Scientist: The target is an AlpA family transcriptional regulator from Actinomycetes, possibly just one domain of it, and the binder is a 92-residue minibinder.

The target sequence is MSRHLMGAGEIAKRLGLSRQRVQQLAERDDWPEPFDELAMGRVWLISDIEAWIQRQRIEQRSGEPPPET

The starting design is SPSLSGAERREARRAIRAVFGRHARRERRARRRGVRRRAVPPLSPRAIRENLAAAMELIREGNFEAGAANLLLVSLSSPRAKRDFLRWLRRQ

This is the structural model for those sequences.
């Protein structure tokens, strides 16, 4: 895989989650748009995924409740 | 000795055409709708070199679409990257 692109499997390893759980996360409005969609699946910029992770950490530390719906 | 067969070079070229074609169609669609896609941040000169090397390695390994995607990423910061890469590919 590219040194600047991640697929769902690599994201799952990064987050410590299953691929299925990553697919659920990818349905969220705040999930980054993919860079491209290949035959083997979507790929994302690593920088976009790391930024998303950092935003999750900040939201968790602020105690902000998730949207109810 | 050559590192890629003629068939492998053809498959690599096909993957490059497909990936760049999808990108061009996405750009045309966004322009028609007036929707501004999120810009990919420009790569540093070091990141350009690293991603180009990664694209070459992926092509040599037979991972043609991933290599092509990495080349597209480079091409957004280095407009001549595609032409130079295709020249390199012919020599493999």
């Amino acid at each position: 895989m590219s040194r600047h692109l991640m697929g769902a499997g690599e994201i799952a390893k990064r987050l410590g989650l299953s691929r299925q759980r990553v697919q659920q996360l990818a349905e969220r409005d705040d999930w980054p748009e993919p860079f491209d969609e290949l035959a083997m699946g979507r790929v994302w910029l690593i920088s976009d995924i790391e930024a998303w992770i950092q935003r999750q950490r900040i939201e968790q530390r602020s105690g902000e409740p998730p949207p109810e719906t | 000795s050559p590192s890629l067969s003629g068939a492998e070079r053809r498959e690599a070229r096909r993957a490059i055409r497909a990936v760049f074609g999808r990108h061009a169609r996405r750009e045309r669609r966004a322009r028609r709708r007036g929707v501004r896609r999120r810009a990919v941040p420009p790569l540093s000169p070091r990141a350009i070199r690293e991603n180009l090397a990664a694209a070459m390695e992926l092509i040599r390994e037979g991972n043609f679409e991933a290599g092509a995607a990495n080349l597209l990423l480079v091409s957004l910061s280095s407009p001549r990257a595609k032409r130079d890469f295709l020249r390199w590919l012919r020599r493999q």

Where does it sit?

Colleague: Against the target's N-terminal loop and a strand surface bearing Phe35, Asp36 and Leu38, with further contacts at Leu45 and Asp48. Every structure here is modeled, and every binding outcome is a prediction drawn from the modeled interface, not a measurement.

Scientist: What does glutamine in place of Glu65, in the binder's third helix, do?

Colleague: Predicted affinity is essentially unchanged, so the starting design remains the current lead. Both side chains rest on the target's Leu38 and hydrogen-bond to its Ala39 backbone, suggesting the negative charge is dispensable.

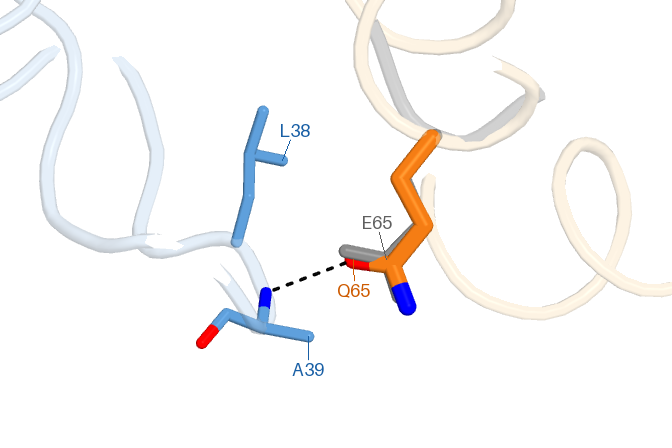
Glutamine in place of Glu65 near target Leu38 and Ala39, with the old side chain gray, the new one orange and target residues blue. Dashes in these pictures mark polar contacts in a single prediction; the text follows the consensus of the predictions, so the two can differ.

Scientist: And arginine in place of His23, in the first helix?

Colleague: That variant is a better predicted binder and becomes the current lead. Histidine has no steady target contact, whereas arginine lies against the target's Phe35 and hydrogen-bonds to its backbone. Its length and polar tip probably allow both.

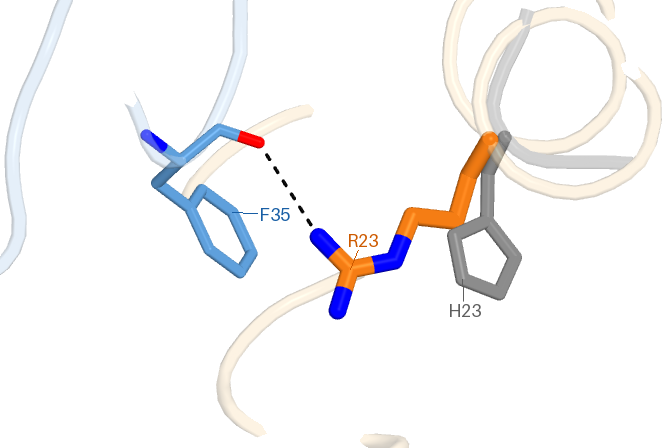
Arginine in place of His23, beside target Phe35.

Scientist: What about glutamate in place of Arg26, in the same helix?

Colleague: It is predicted to bind worse, so Arg26 stays. In the current lead, this arginine hydrogen-bonds to the target's Phe35 backbone. Glutamate makes no lasting contact, and the target's nearby Asp36 may repel it.

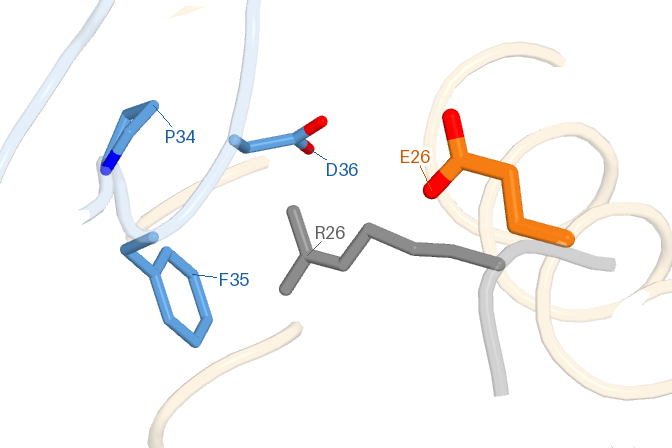
Glutamate in place of Arg26, with target Pro34, Phe35 and Asp36.

Scientist: How does arginine in place of Glu65 fare?

Colleague: Predicted affinity decreases sharply, and Glu65 is kept. The old contacts with the target's Leu38 and Ala39 give way to a complex that cannot be placed reliably. Since glutamine is tolerated, added bulk or positive charge is a likelier cause than losing the acid.

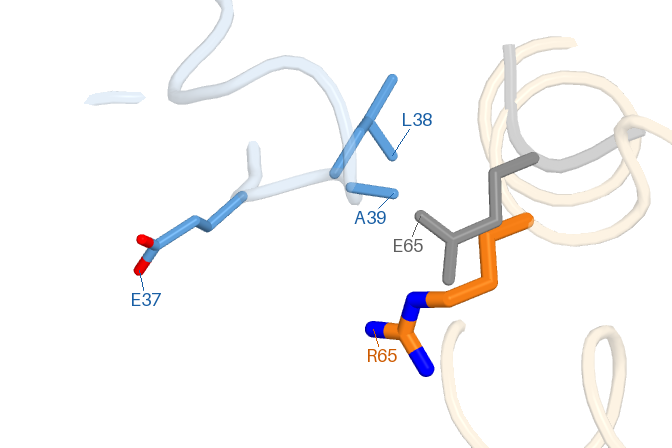
Arginine in place of Glu65, with target Glu37, Leu38 and Ala39.

Scientist: And tyrosine in place of Asn70, in the third helix?

Colleague: This is expected to enhance affinity, and the current lead takes it on. Asparagine hydrogen-bonds to the target's Ser2, while tyrosine lies across its Arg3 and Leu5 and bonds to the Leu5 backbone. The binder's Asn51 gains a bond to the target's His4 backbone, and Ala54 meets its Arg3. The broad ring seems to outweigh lost contacts with the target's Met1 and Leu45.

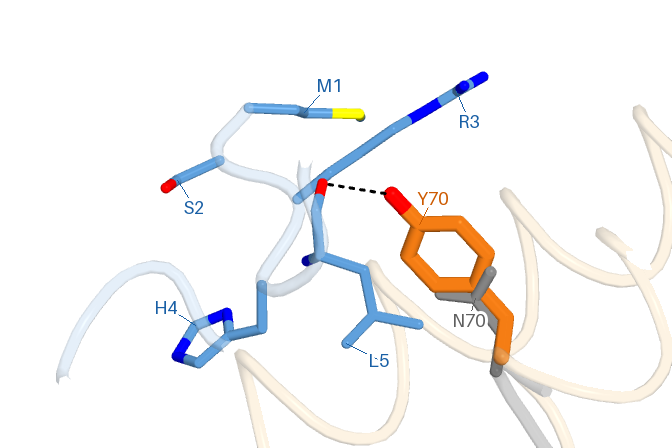
Tyrosine in place of Asn70, along target Met1 through Leu5.

Scientist: What happens with arginine in place of Glu11, in the first helix?

Colleague: It is computed to be favorable and joins the current lead. Neither side chain touches the target steadily, so the contacts don't explain the gain.

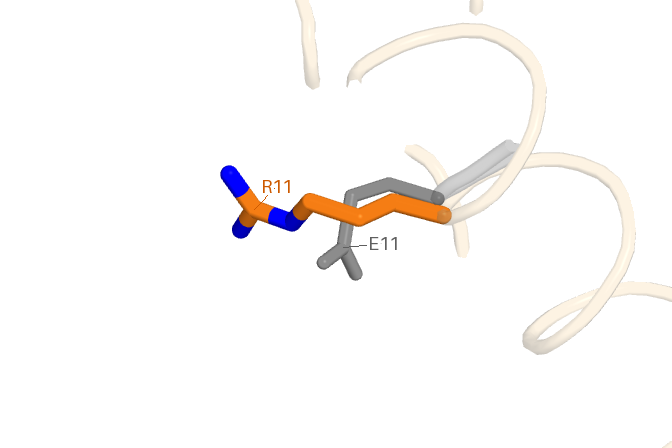
Arginine in place of Glu11, with no target residue close enough to draw.

Scientist: And valine in place of Ala69, in the third helix?

Colleague: That gives a poorer predicted binder, so alanine stays. Alanine touches the target's Leu38, and valine also reaches its Phe35 and Asp36. However, the binder's Asn51 stops packing against the target's His4, and Tyr70 loses its backbone bond. The extra bulk may shift the partners.

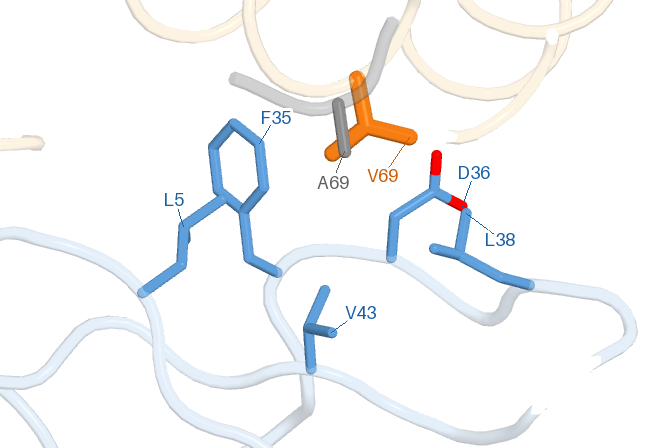
Valine in place of Ala69, with target Leu5, Phe35, Asp36, Leu38 and Val43.

Scientist: What about alanine in place of Leu73, further along that helix?

Colleague: The variant is predicted to bind far worse and is set aside. Leucine nestles against the target's His4, Leu5 and Phe35, linking its N-terminal loop and strand surface. With alanine, no trustworthy arrangement emerges, perhaps because a methyl group cannot fill that space.

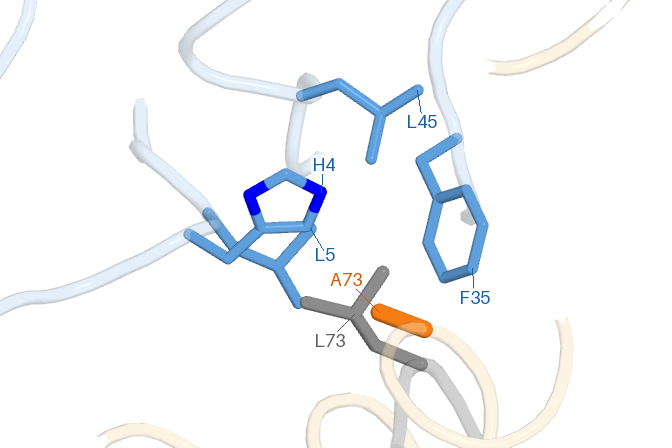
Alanine in place of Leu73, with target His4, Leu5, Phe35 and Leu45.

Scientist: And glutamate in place of Leu43, in the binder's loop between the first and second helices?

Colleague: Predicted affinity decreases, so leucine remains. It rests on the target's His4, which glutamate only grazes, and the binder's Asn51 loses a hydrogen bond to that histidine. New packing elsewhere against the target's Phe35 and Leu45 apparently fails to compensate.

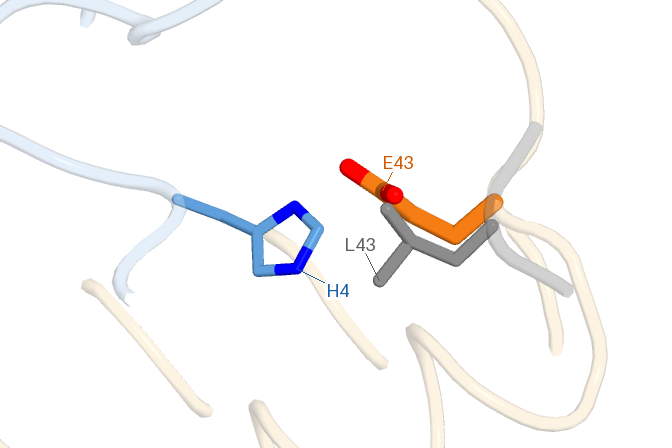
Glutamate in place of Leu43, beside target His4.

Scientist: What does aspartate in place of Tyr70 do?

Colleague: It is computed to be strongly unfavorable, and Tyr70 is retained. Aspartate touches and hydrogen-bonds to the target's Ser2, giving up tyrosine's hold on Arg3 and Leu5. The binder's Glu57 also loses its salt bridge to that Arg3, and Asn51 its bond to the His4 backbone. As with asparagine, a short polar group seems a poor substitute for the ring.

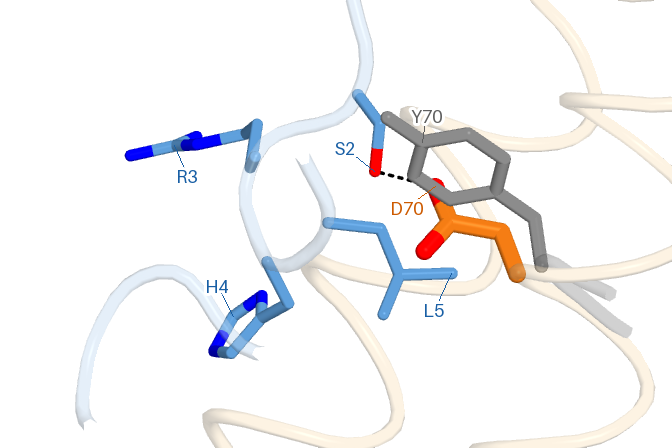
Aspartate in place of Tyr70, with target Ser2, Arg3, His4 and Leu5.

Scientist: And tryptophan in place of Leu72, also in the third helix?

Colleague: This is expected to reduce affinity greatly, so Leu72 stays. Leucine sits against the target's Phe35, but with tryptophan the binder's placement becomes uncertain. The double ring may be too large to fit.

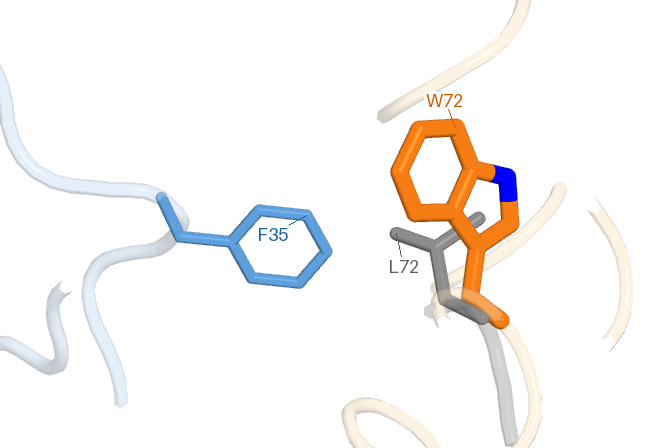
Tryptophan in place of Leu72, beside target Phe35.

Scientist: How about lysine in place of Asn51, in the second helix?

Colleague: It is a much poorer predicted binder and is dropped. Asparagine hydrogen-bonds to the target's backbone at Ser2 and His4, and both touches and bonds to the His4 side chain. Lysine yields no dependable complex, plausibly because it cannot copy a compact amide that both donates and accepts hydrogen bonds.

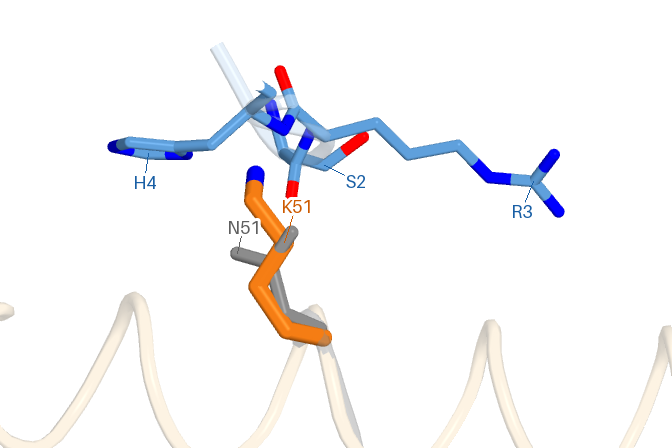
Lysine in place of Asn51, laid onto the earlier design's pose, with target Ser2, Arg3 and His4.

Scientist: And tyrosine in place of Leu43?

Colleague: The edit is computed to be unfavorable, leaving the current lead unchanged. Like leucine, tyrosine contacts the target's His4, but the binder's Asn51 loses its hydrogen bonds to that residue. Together with the glutamate variant, this suggests leucine helps keep the histidine positioned for Asn51.

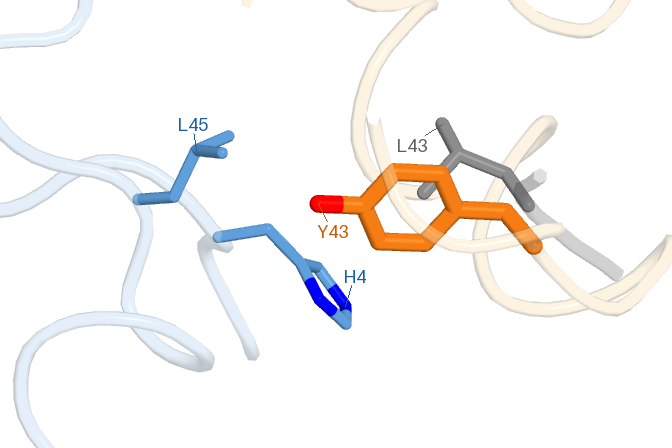
Tyrosine in place of Leu43, with target His4 and Leu45.

Scientist: What about threonine in place of Asn51?

Colleague: Predicted affinity decreases steeply, so Asn51 stays. Threonine only brushes the target's His4 and makes none of asparagine's hydrogen bonds, while the binder's Ala54 and Glu57 lose hold of the target's Arg3. Being small and polar seems insufficient without the amide's geometry.

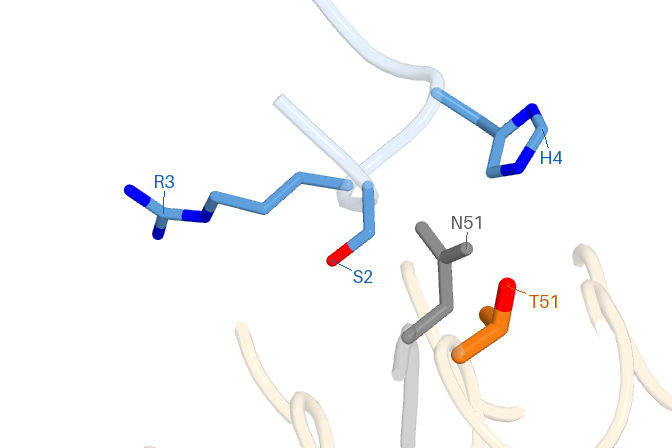
Threonine in place of Asn51, with target Ser2, Arg3 and His4.

Scientist: And leucine in place of Ala69?

Colleague: That variant is predicted to bind much worse, and Ala69 is kept. Beyond the target's Leu38, leucine reaches its Leu5, Phe35, Asp36 and Val43, yet the binder's Asn51 and Tyr70 lose backbone bonds to His4 and Leu5. From alanine through valine to leucine, more bulk brings worse predictions, which points to crowding.

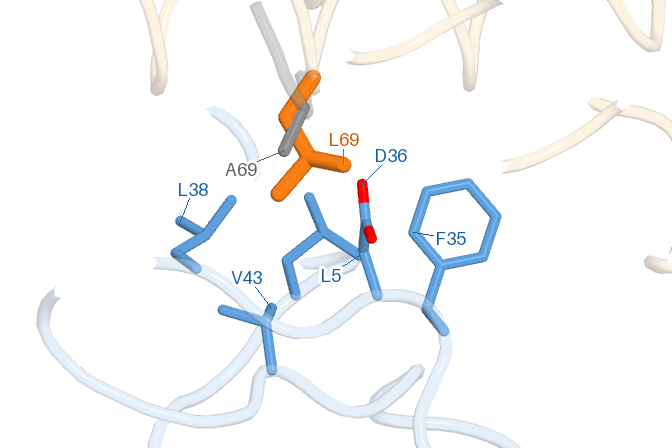
Leucine in place of Ala69, with target Leu5, Phe35, Asp36, Leu38 and Val43.

Scientist: What does glycine in place of Ala54, in the second helix, do?

Colleague: It is expected to reduce affinity and is not carried forward. Alanine meets the target's Arg3, whereas glycine merely skims its Met1. The binder's Glu57 loses its salt bridge, and Asn51 part of its hold on the target's His4. Removing the methyl may cost both packing and helix stability.

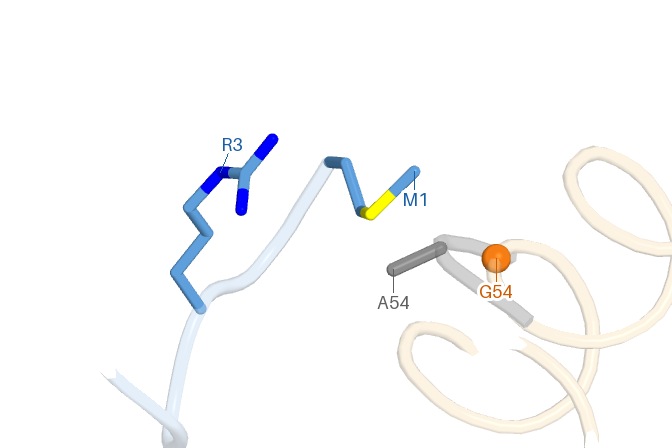
Glycine in place of Ala54, with target Met1 and Arg3.

Scientist: And tyrosine in place of Arg23?

Colleague: The result is a poorer predicted binder, so Arg23 remains. Its packing and backbone bond at the target's Phe35 vanish, although the binder's Glu50 gains a bond to the target's Ser2 backbone. Like histidine, tyrosine finds no stable contact, suggesting this spot needs arginine's flexible reach.

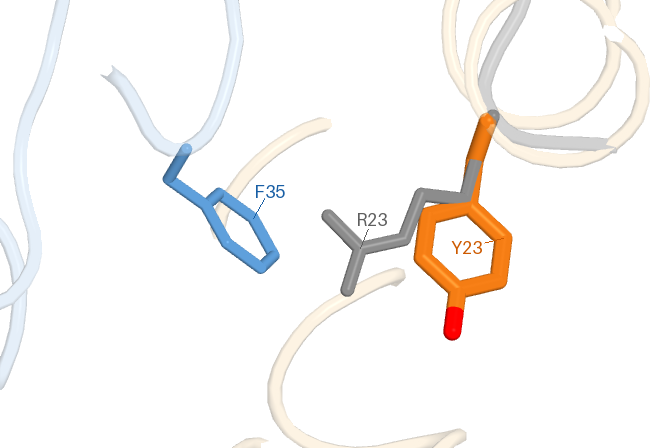
Tyrosine in place of Arg23, beside target Phe35.

Scientist: What about leucine in place of Ala66, in the third helix?

Colleague: Predicted affinity increases, making this the current lead. Alanine hardly reaches the target's Leu38, while leucine packs against it, probably burying more nonpolar surface without crowding.

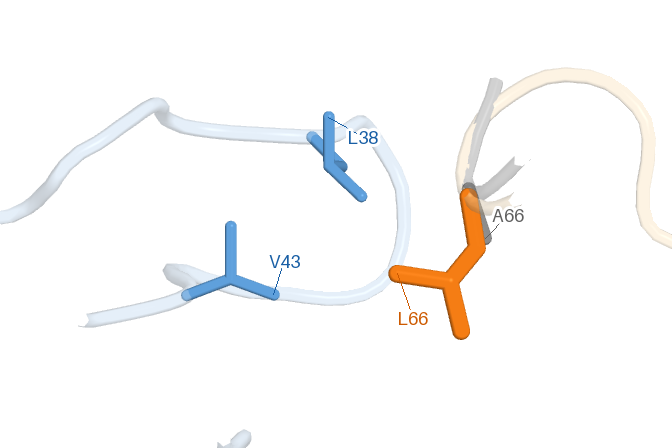
Leucine in place of Ala66, with target Leu38 and Val43.

Scientist: Which design comes out best overall?

Colleague: The one carrying Arg11, Arg23, Leu66 and Tyr70. It is predicted to bind far better than the start, with a confidently modeled interface.

Its sequence is SPSLSGAERRRARRAIRAVFGRRARRERRARRRGVRRRAVPPLSPRAIRENLAAAMELIREGNFELGAAYLLLVSLSSPRAKRDFLRWLRRQ

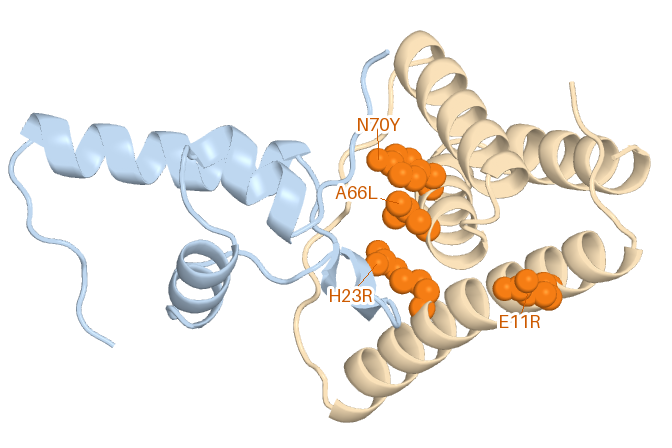
The final complex, with the target pale blue, the binder pale orange and side chains that differ from the start as orange spheres.

Scientist: So what does this target want from a binder?

Colleague: The predictions favor a nonpolar center, with the binder's Leu72, Leu73 and Leu76 against the target's Phe35, and Leu66 and a small Ala69 against its Leu38. Beside these, binder position 65 accepts glutamate or glutamine.

Along the target's N-terminal loop, they favor the binder's Asn51 amide and Tyr70 ring for backbone hydrogen bonds, supported by Leu43, Ala54 and the Glu57 salt bridge. The binder's Arg23 and Arg26 bond to the target's Phe35 backbone, while Arg22 and Arg38 pair with its Asp36 and Asp48, though that pair goes untested. Arg11 is favored without an evident contact.

In the binder, they argue against extra bulk at 69 or 72, trimming 54 or 73, replacing Leu43 or Asn51, a ring at 23, an acid at 26 or 70, and arginine at 65. Added packing appears to help only when the hydrogen bonds to the target's backbone survive.